# Design review: a minibinder for a Thermosynechococcus helix-turn-helix domain

The starting design was an 82-residue minibinder that rested its third and fourth helices against a helix-turn-helix domain-containing protein from an unclassified Thermosynechococcus. Nothing was tested at the bench, so every structure and every effect on binding described here is a model's prediction.

Target sequence, possibly one domain of the protein: MARPLVLTITESSEELQRRLQHETNARQQERLQMLYWLKQGLVHSCPQIAQLLHCNESSITRWLNAYRQGGLQQLLAVKTPPEPHPPNSDGTVAGTPTRPQRV

Starting binder: SKEFLKRLKKEFRKYGMDDLADQIEEEEKKRKPGESPKRFAFRIFNLAADYLKRRGSKDRERLMDWLFDAMKNEAKKIAKQQ

Co-folded model of the target and the binder:
């Protein structure tokens, strides 16, 4: 709880920017965005990242653990667990949007 | 959203950061069709946050906090429009 967020990011900020520019999968983009913000020293805690991405803090924790264990490759391989989604989930990557069928 | 960008540009000009506001304007003009609102908002946020970190202004902490709050509200707004 009181432990600082400690993470060594081996990719350069330029490499992370390049990946962000080319990534088309929204979930992967969020993970890359998290790393970029951490690399640049713009964020310092999981709640802060979760607020900026508008996602669950538990997801941020899982992503950071994956990166610590196996770097970028493992981070980008993390499966999205089933979670109780708000009805307004991002429709660009869900693949199975359950929108009210009127958008 | 257009309101989000308008508020960012106005605030940064208020603090004498006209060059940042101009850069945001240029990114808005260069925006390609198909770039999602979330991706675009993050790109603008990254531009502004990186600028504030480099500038080292005594107003940096206040503007960074303001920028974070603005981005949190924009991310929430984007999620509701899905």
């Amino acid at each position: 709880m009181a432990r600082p967020l400690v993470l060594t990011i081996t990719e350069s900020s330029e490499e992370l920017q390049r990946r962000l520019q080319h990534e088309t999968n929204a979930r992967q983009q969020e993970r890359l965005q998290m790393l970029y913000w951490l690399k640049q020293g713009l964020v310092h805690s999981c709640p802060q990242i979760a607020q900026l991405l508008h996602c669950n803090e538990s997801s941020i924790t899982r992503w950071l653990n994956a990166y610590r264990q196996g770097g970028l490759q493992q981070l980008l391989a993390v499966k999205t667990p089933p979670e109780p989604h708000p009805p307004n989930s991002d429709g660009t990557v869900a693949g199975t949007p359950t929108r009210p069928q009127r958008v | 959203s257009k309101e989000f960008l308008k508020r960012l540009k106005k605030e940064f000009r208020k603090y004498g950061m006209d060059d940042l506001a101009d850069q945001i304007e240029e990114e808005e003009k260069k925006r390609k069709p198909g770039e999602s609102p979330k991706r675009f908002a993050f790109r603008i946020f990254n531009l502004a946050a990186d600028y504030l970190k480099r500038r080292g202004s005594k107003d940096r902490e206040r503007l960074m906090d303001w920028l974070f709050d603005a981005m949190k509200n924009e991310a929430k707004k984007i999620a509701k429009q899905q």

At one end of binder helix 3, K38 formed a salt bridge with target E30, while R39 hydrogen-bonded to the target backbone at L20, Q21 and E23 and lay against Q29. In the middle, binder F42 and F45 met target W37, with F42 also reaching Q33 and L53. Binder N46 hydrogen-bonded to target Q33 and W37, A49 rested on target L42, and D50 hydrogen-bonded to target Y36 and Q40.

On helix 4, binder F68 covered target L42, V43, Q48 and L52. Binder M71 touched target L52, K72 hydrogen-bonded to target Q51, and K76 and A79 lay against target H54.

Mutations below are all in the binder. Each variant was built on, and compared with, the best design up to that point, called the incumbent.

## Helix 3, from target E30 to Y36

Swapped into the incumbent, R39A, F45L and A79N together were predicted to impair binding. Alanine gave up the arginine's three backbone partners and only grazed target Q29. Binder L45 still met target W37, and N79 added a hydrogen bond to target H54. Elsewhere, binder D50 lost its hold on target Y36 and Q40. The losses apparently outweighed the new bond, but no single mutation could be blamed.

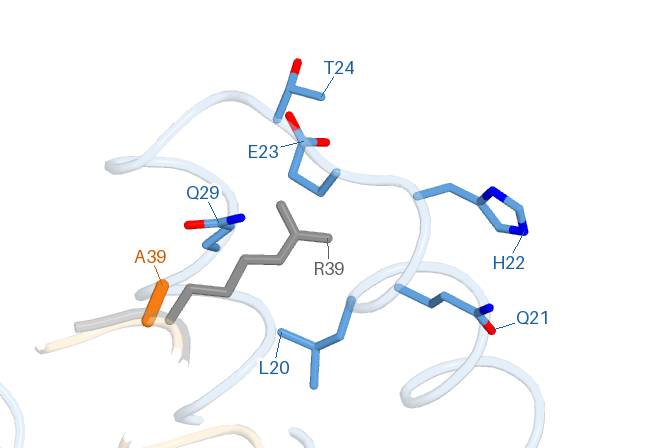
R39A beside target L20, Q21, E23 and Q29, with the old side chain in gray, the new one in orange and target residues in blue. Only one of the repeated predictions is pictured each time, with dashes for its possible hydrogen bonds; the text follows the consensus of the predictions, so the two can differ.

With N46H, the modelled interface was far less stable. Histidine kept the hydrogen bonds to target Q33 and W37 and the contact with Y36, and even added packing against W37. One helical turn away, however, binder D50 again came off target Y36 and Q40. The ring may have been too bulky to fit here without displacing a neighbour.

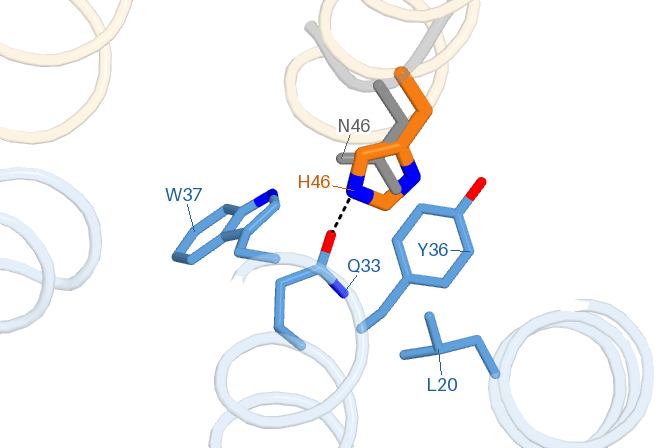
N46H among target Q33, Y36 and W37.

The combination of K38D, K53E and A75Q probably impaired binding severely, according to the model. The salt bridge to target E30 disappeared, and the aspartate found no steady partner. Binder positions 53 and 75 were only marginally in contact before and after. Placing a negative charge near E30 was a possible cause, though the three mutations were not separated.

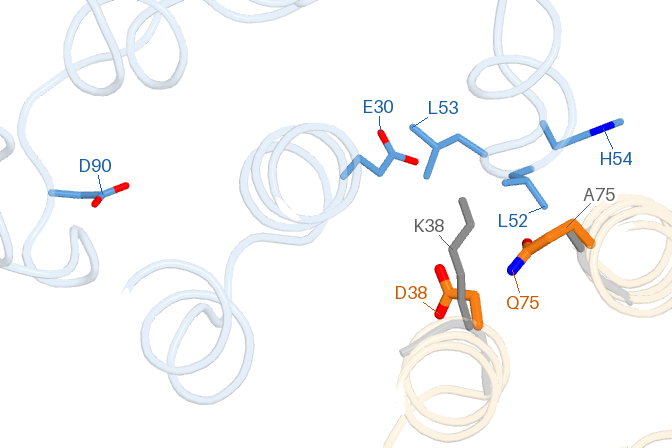
K38D and A75Q, with target E30, L52, L53 and H54.

## Helix 4 and the surface around target W37 and L52

What F45K, K72E and A79G did, basically, was reduce predicted binding sharply. The original residues had touched target W37, Q51 and H54, respectively. The variant could not be placed on the target with confidence, so there were no new contacts to compare. A charge in place of a ring against tryptophan, a charge reversal and a helix-weakening glycine were all possible liabilities.

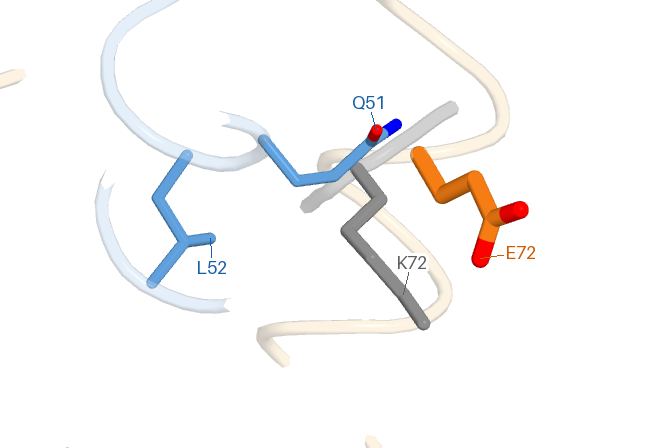
K72E near target Q51 and L52.

Introduced alone into the incumbent, M71I greatly impaired computed binding. Methionine had packed against target L52, whereas isoleucine hardly reached it, and binder D50 stopped packing on target Y36. Isoleucine may have fitted this spot poorly despite being similarly hydrophobic, but these modest contact changes did not fully explain so large a drop.

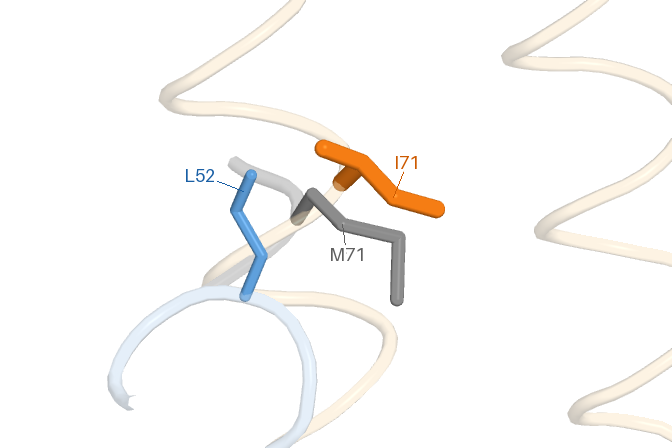
M71I next to target L52.

## The outer ends of the interface

After R39A and K72Q, the predicted interface was about as stable as before. Alanine again lost the bonds to the target backbone. Glutamine at 72 gave up the hydrogen bond to target Q51 but packed against both Q51 and L52. Either the arginine mattered less than its many contacts suggested, or the glutamine compensated. The starting design remained the incumbent.

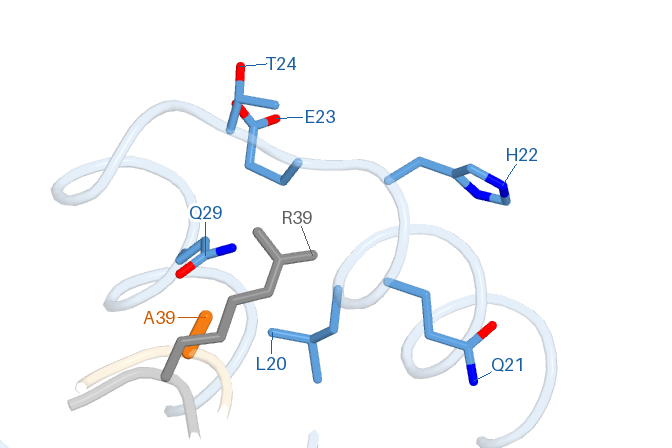
R39A opposite target L20, Q21, E23 and Q29.

A41G with K80R probably improved binding, as computed. Neither position had a steady contact with the target before or after, so the contacts did not explain the gain, and neither mutation could take individual credit. Both were carried forward in the new incumbent.

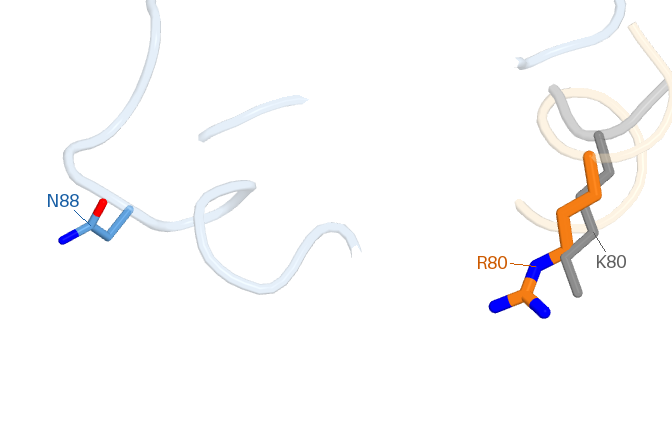
K80R with target N88.

The effect of R39Q and A75P was a steep fall in predicted binding. Glutamine replaced the arginine's backbone bonds with a hydrogen bond to target Q29, and proline lost the alanine's faint contacts with target Q51, L52 and H54. Binder F42 also left target Q33, F45 left L52, and D50 lost its bond to Y36. Proline lacks the backbone NH that a helix needs, so distortion of helix 4 was a reasonable, unconfirmed explanation for such scattered losses.

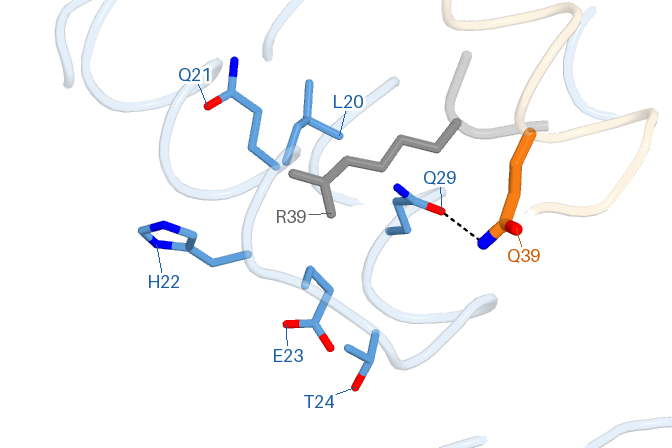
R39Q near target L20, Q21, E23 and Q29.

## Helix 3, between target L42 and Q21

Placed in the incumbent, A49V was predicted to impair binding heavily. Valine still touched target L42, but three other packing contacts went: binder F45 with target L52, D50 with Y36, and F68 with Q48. Alanine seemed to mark a point of close approach, where two extra methyl groups could wedge the surfaces apart.

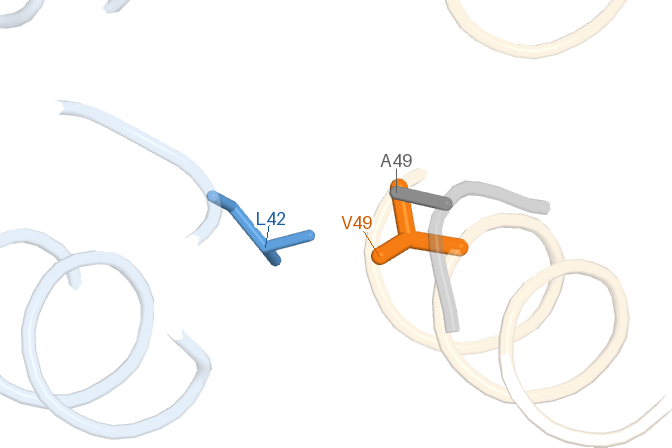
A49V against target L42.

The interface after R39K was, in the model, roughly as stable as the incumbent's. Lysine kept the positive charge, the backbone bonds to target Q21 and E23 and the packing on Q29, losing only the bond to L20. Binder K53 gained contact with target L42, and K72 with L52. This conservative change brought no clear advantage and was not kept.

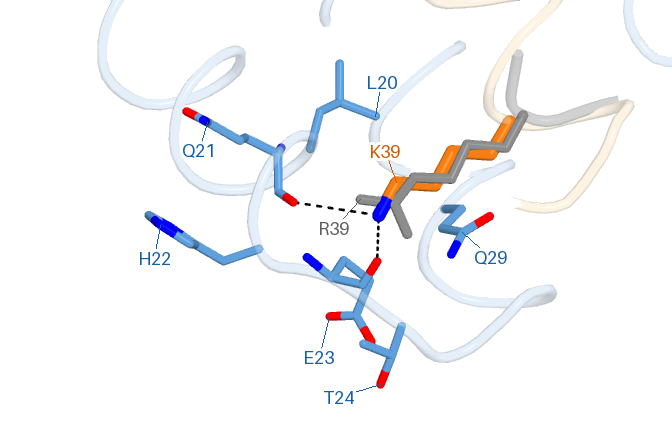
R39K alongside target L20, Q21, E23 and Q29.

F42L with D50E probably made no difference to predicted binding. Binder F42 had by then been touching target Q33, W37, L52 and L53, and leucine retained only W37. Glutamate at 50 kept the hydrogen bond and packing with target Y36 but lost the bond to Q40. The two aromatic partners may have been the ones that counted most. The incumbent stood.

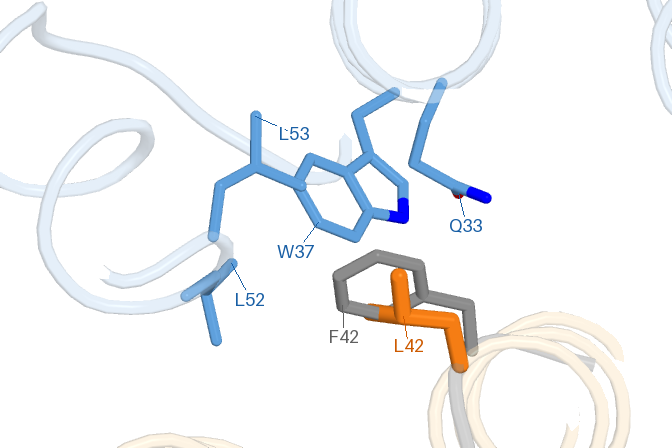
F42L with target Q33, W37, L52 and L53.

What A49L did was cut modelled binding substantially. Leucine touched target L42 as alanine had, while the adjacent binder D50 lost its packing on target Y36 and its bond to Q40. Leucine generally suits helices better than valine does, so their shared result pointed to a lack of room at position 49.

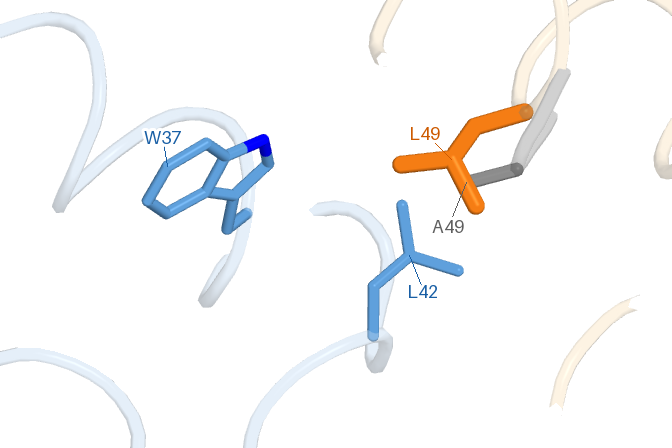
A49L near target W37 and L42.

## Target Q51 and L52, and the neighbouring Y36 edge

Swapped into the incumbent, F68Y and R80A did not appreciably alter predicted binding. Tyrosine stayed on target L52, lost the packing on Q48 and used its hydroxyl to bond to the backbone of target L42, perhaps an even trade. Position 80 had no steady contact either way, and its arginine appeared dispensable in this combination. Neither mutation was adopted.

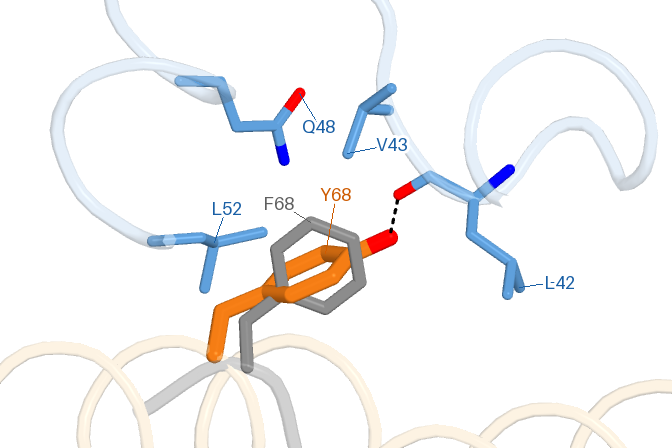
F68Y among target L42, V43, Q48 and L52.

With M71T, the computed interface was more stable. Threonine preserved the packing on target L52, and binder K53 gained contact with target L42. Threonine and isoleucine both branch at the beta carbon, so branching alone could not account for the earlier M71I result. Smaller size or greater polarity may have helped, although the two were tried on different incumbents. M71T was carried forward.

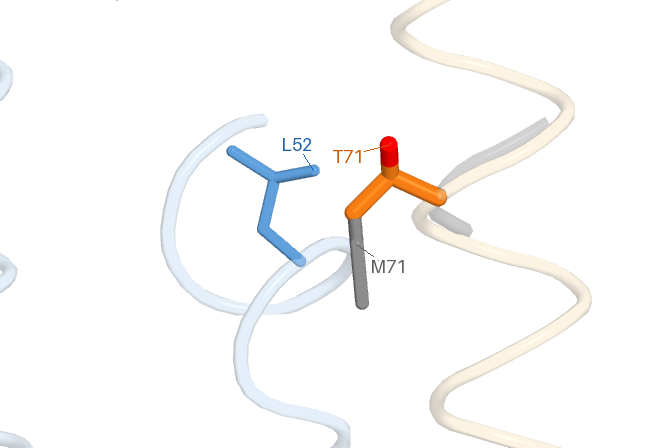
M71T beside target L52.

Together, N46T, D50E and K72V probably improved binding, by the model's estimate. Threonine reproduced the asparagine's hydrogen bonds to target Q33 and W37 and its packing on Y36. In this incumbent, binder D50 had only hydrogen-bonded to target Y36 and Q40; the longer glutamate kept both bonds and also packed on Y36 and L42. Valine at 72 touched target Q51 and L52, where lysine had reached only Q51.

Binder K38, F42 and K53 lost packing on target L53, L52 and L42, respectively. The gain may have come from adding nonpolar contact while preserving the central hydrogen bonds, but it belonged to the three mutations as a set. All three entered the incumbent.

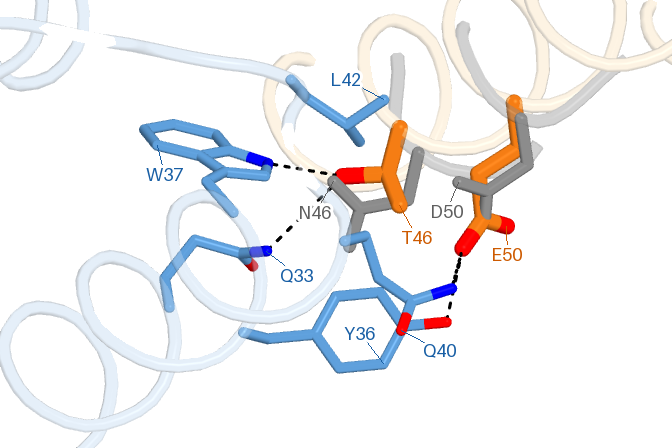
N46T and D50E with target Q33, Y36, W37, Q40 and L42.

## The rim at target Q29 and E30

What K38N and R39Q did, in essence, was leave predicted binding as it was. Asparagine lost the salt bridge to target E30 and a bond to the backbone of L53. Glutamine kept the hydrogen bond and packing with target Q29 but released the backbone of L20, Q21 and E23. These rim contacts may have been worth little because water competes for exposed polar groups. The result also strengthened the suspicion that proline had driven the loss with R39Q and A75P. The incumbent was unchanged.

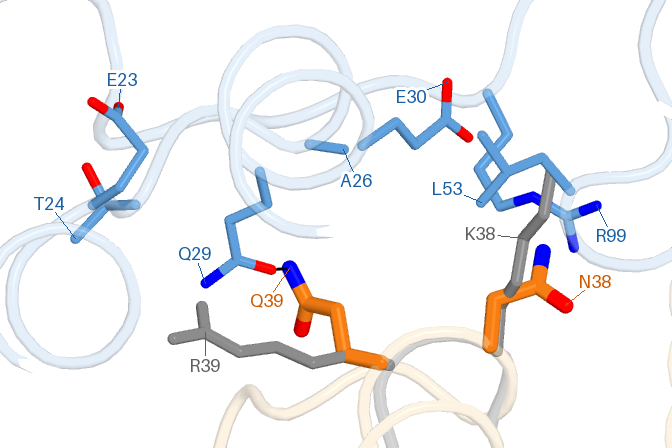
R39Q and K38N near target E23, Q29, E30 and L53.

## The resulting design

The best design overall carried A41G, N46T, D50E, M71T, K72V and K80R. It was predicted to bind far better than the start, and its interface was modelled with confidence.

Final binder: SKEFLKRLKKEFRKYGMDDLADQIEEEEKKRKPGESPKRFGFRIFTLAAEYLKRRGSKDRERLMDWLFDATVNEAKKIARQQ

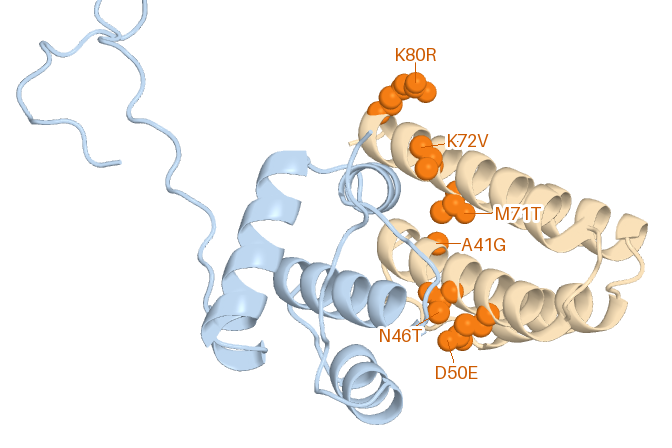
The whole final complex, with the target in pale blue, the binder in pale orange and the side chains that differ from the start as orange spheres.

## What this target wants

The predictions favored a hydrophobic centre over target W37, L42 and L52, bordered by hydrogen bonds to Q33, W37, Y36 and Q40. On binder helix 3, that meant phenylalanines at 42 and 45, with leucine tolerated at 42 alongside D50E. It also meant a compact polar residue at 46, alanine at 49, and an acidic residue at 50 facing target Y36 and Q40. Threonine at 46 and glutamate at 50 were favored together with valine at 72.

On helix 4, the predictions favored an aromatic ring at 68, threonine at 71, and a side chain at 72 able to pack on target Q51 and L52. Binder positions 38 and 39 made many contacts but accepted neutral polar replacements.

The clearest things to avoid were valine or leucine at 49, histidine at 46 and isoleucine at 71. Each sharply lowered predicted binding on its own, and each loosened binder position 50 from target Y36. Aspartate at 38, lysine at 45, glutamate at 72 and proline at 75 also deserved caution, though they appeared only in combinations.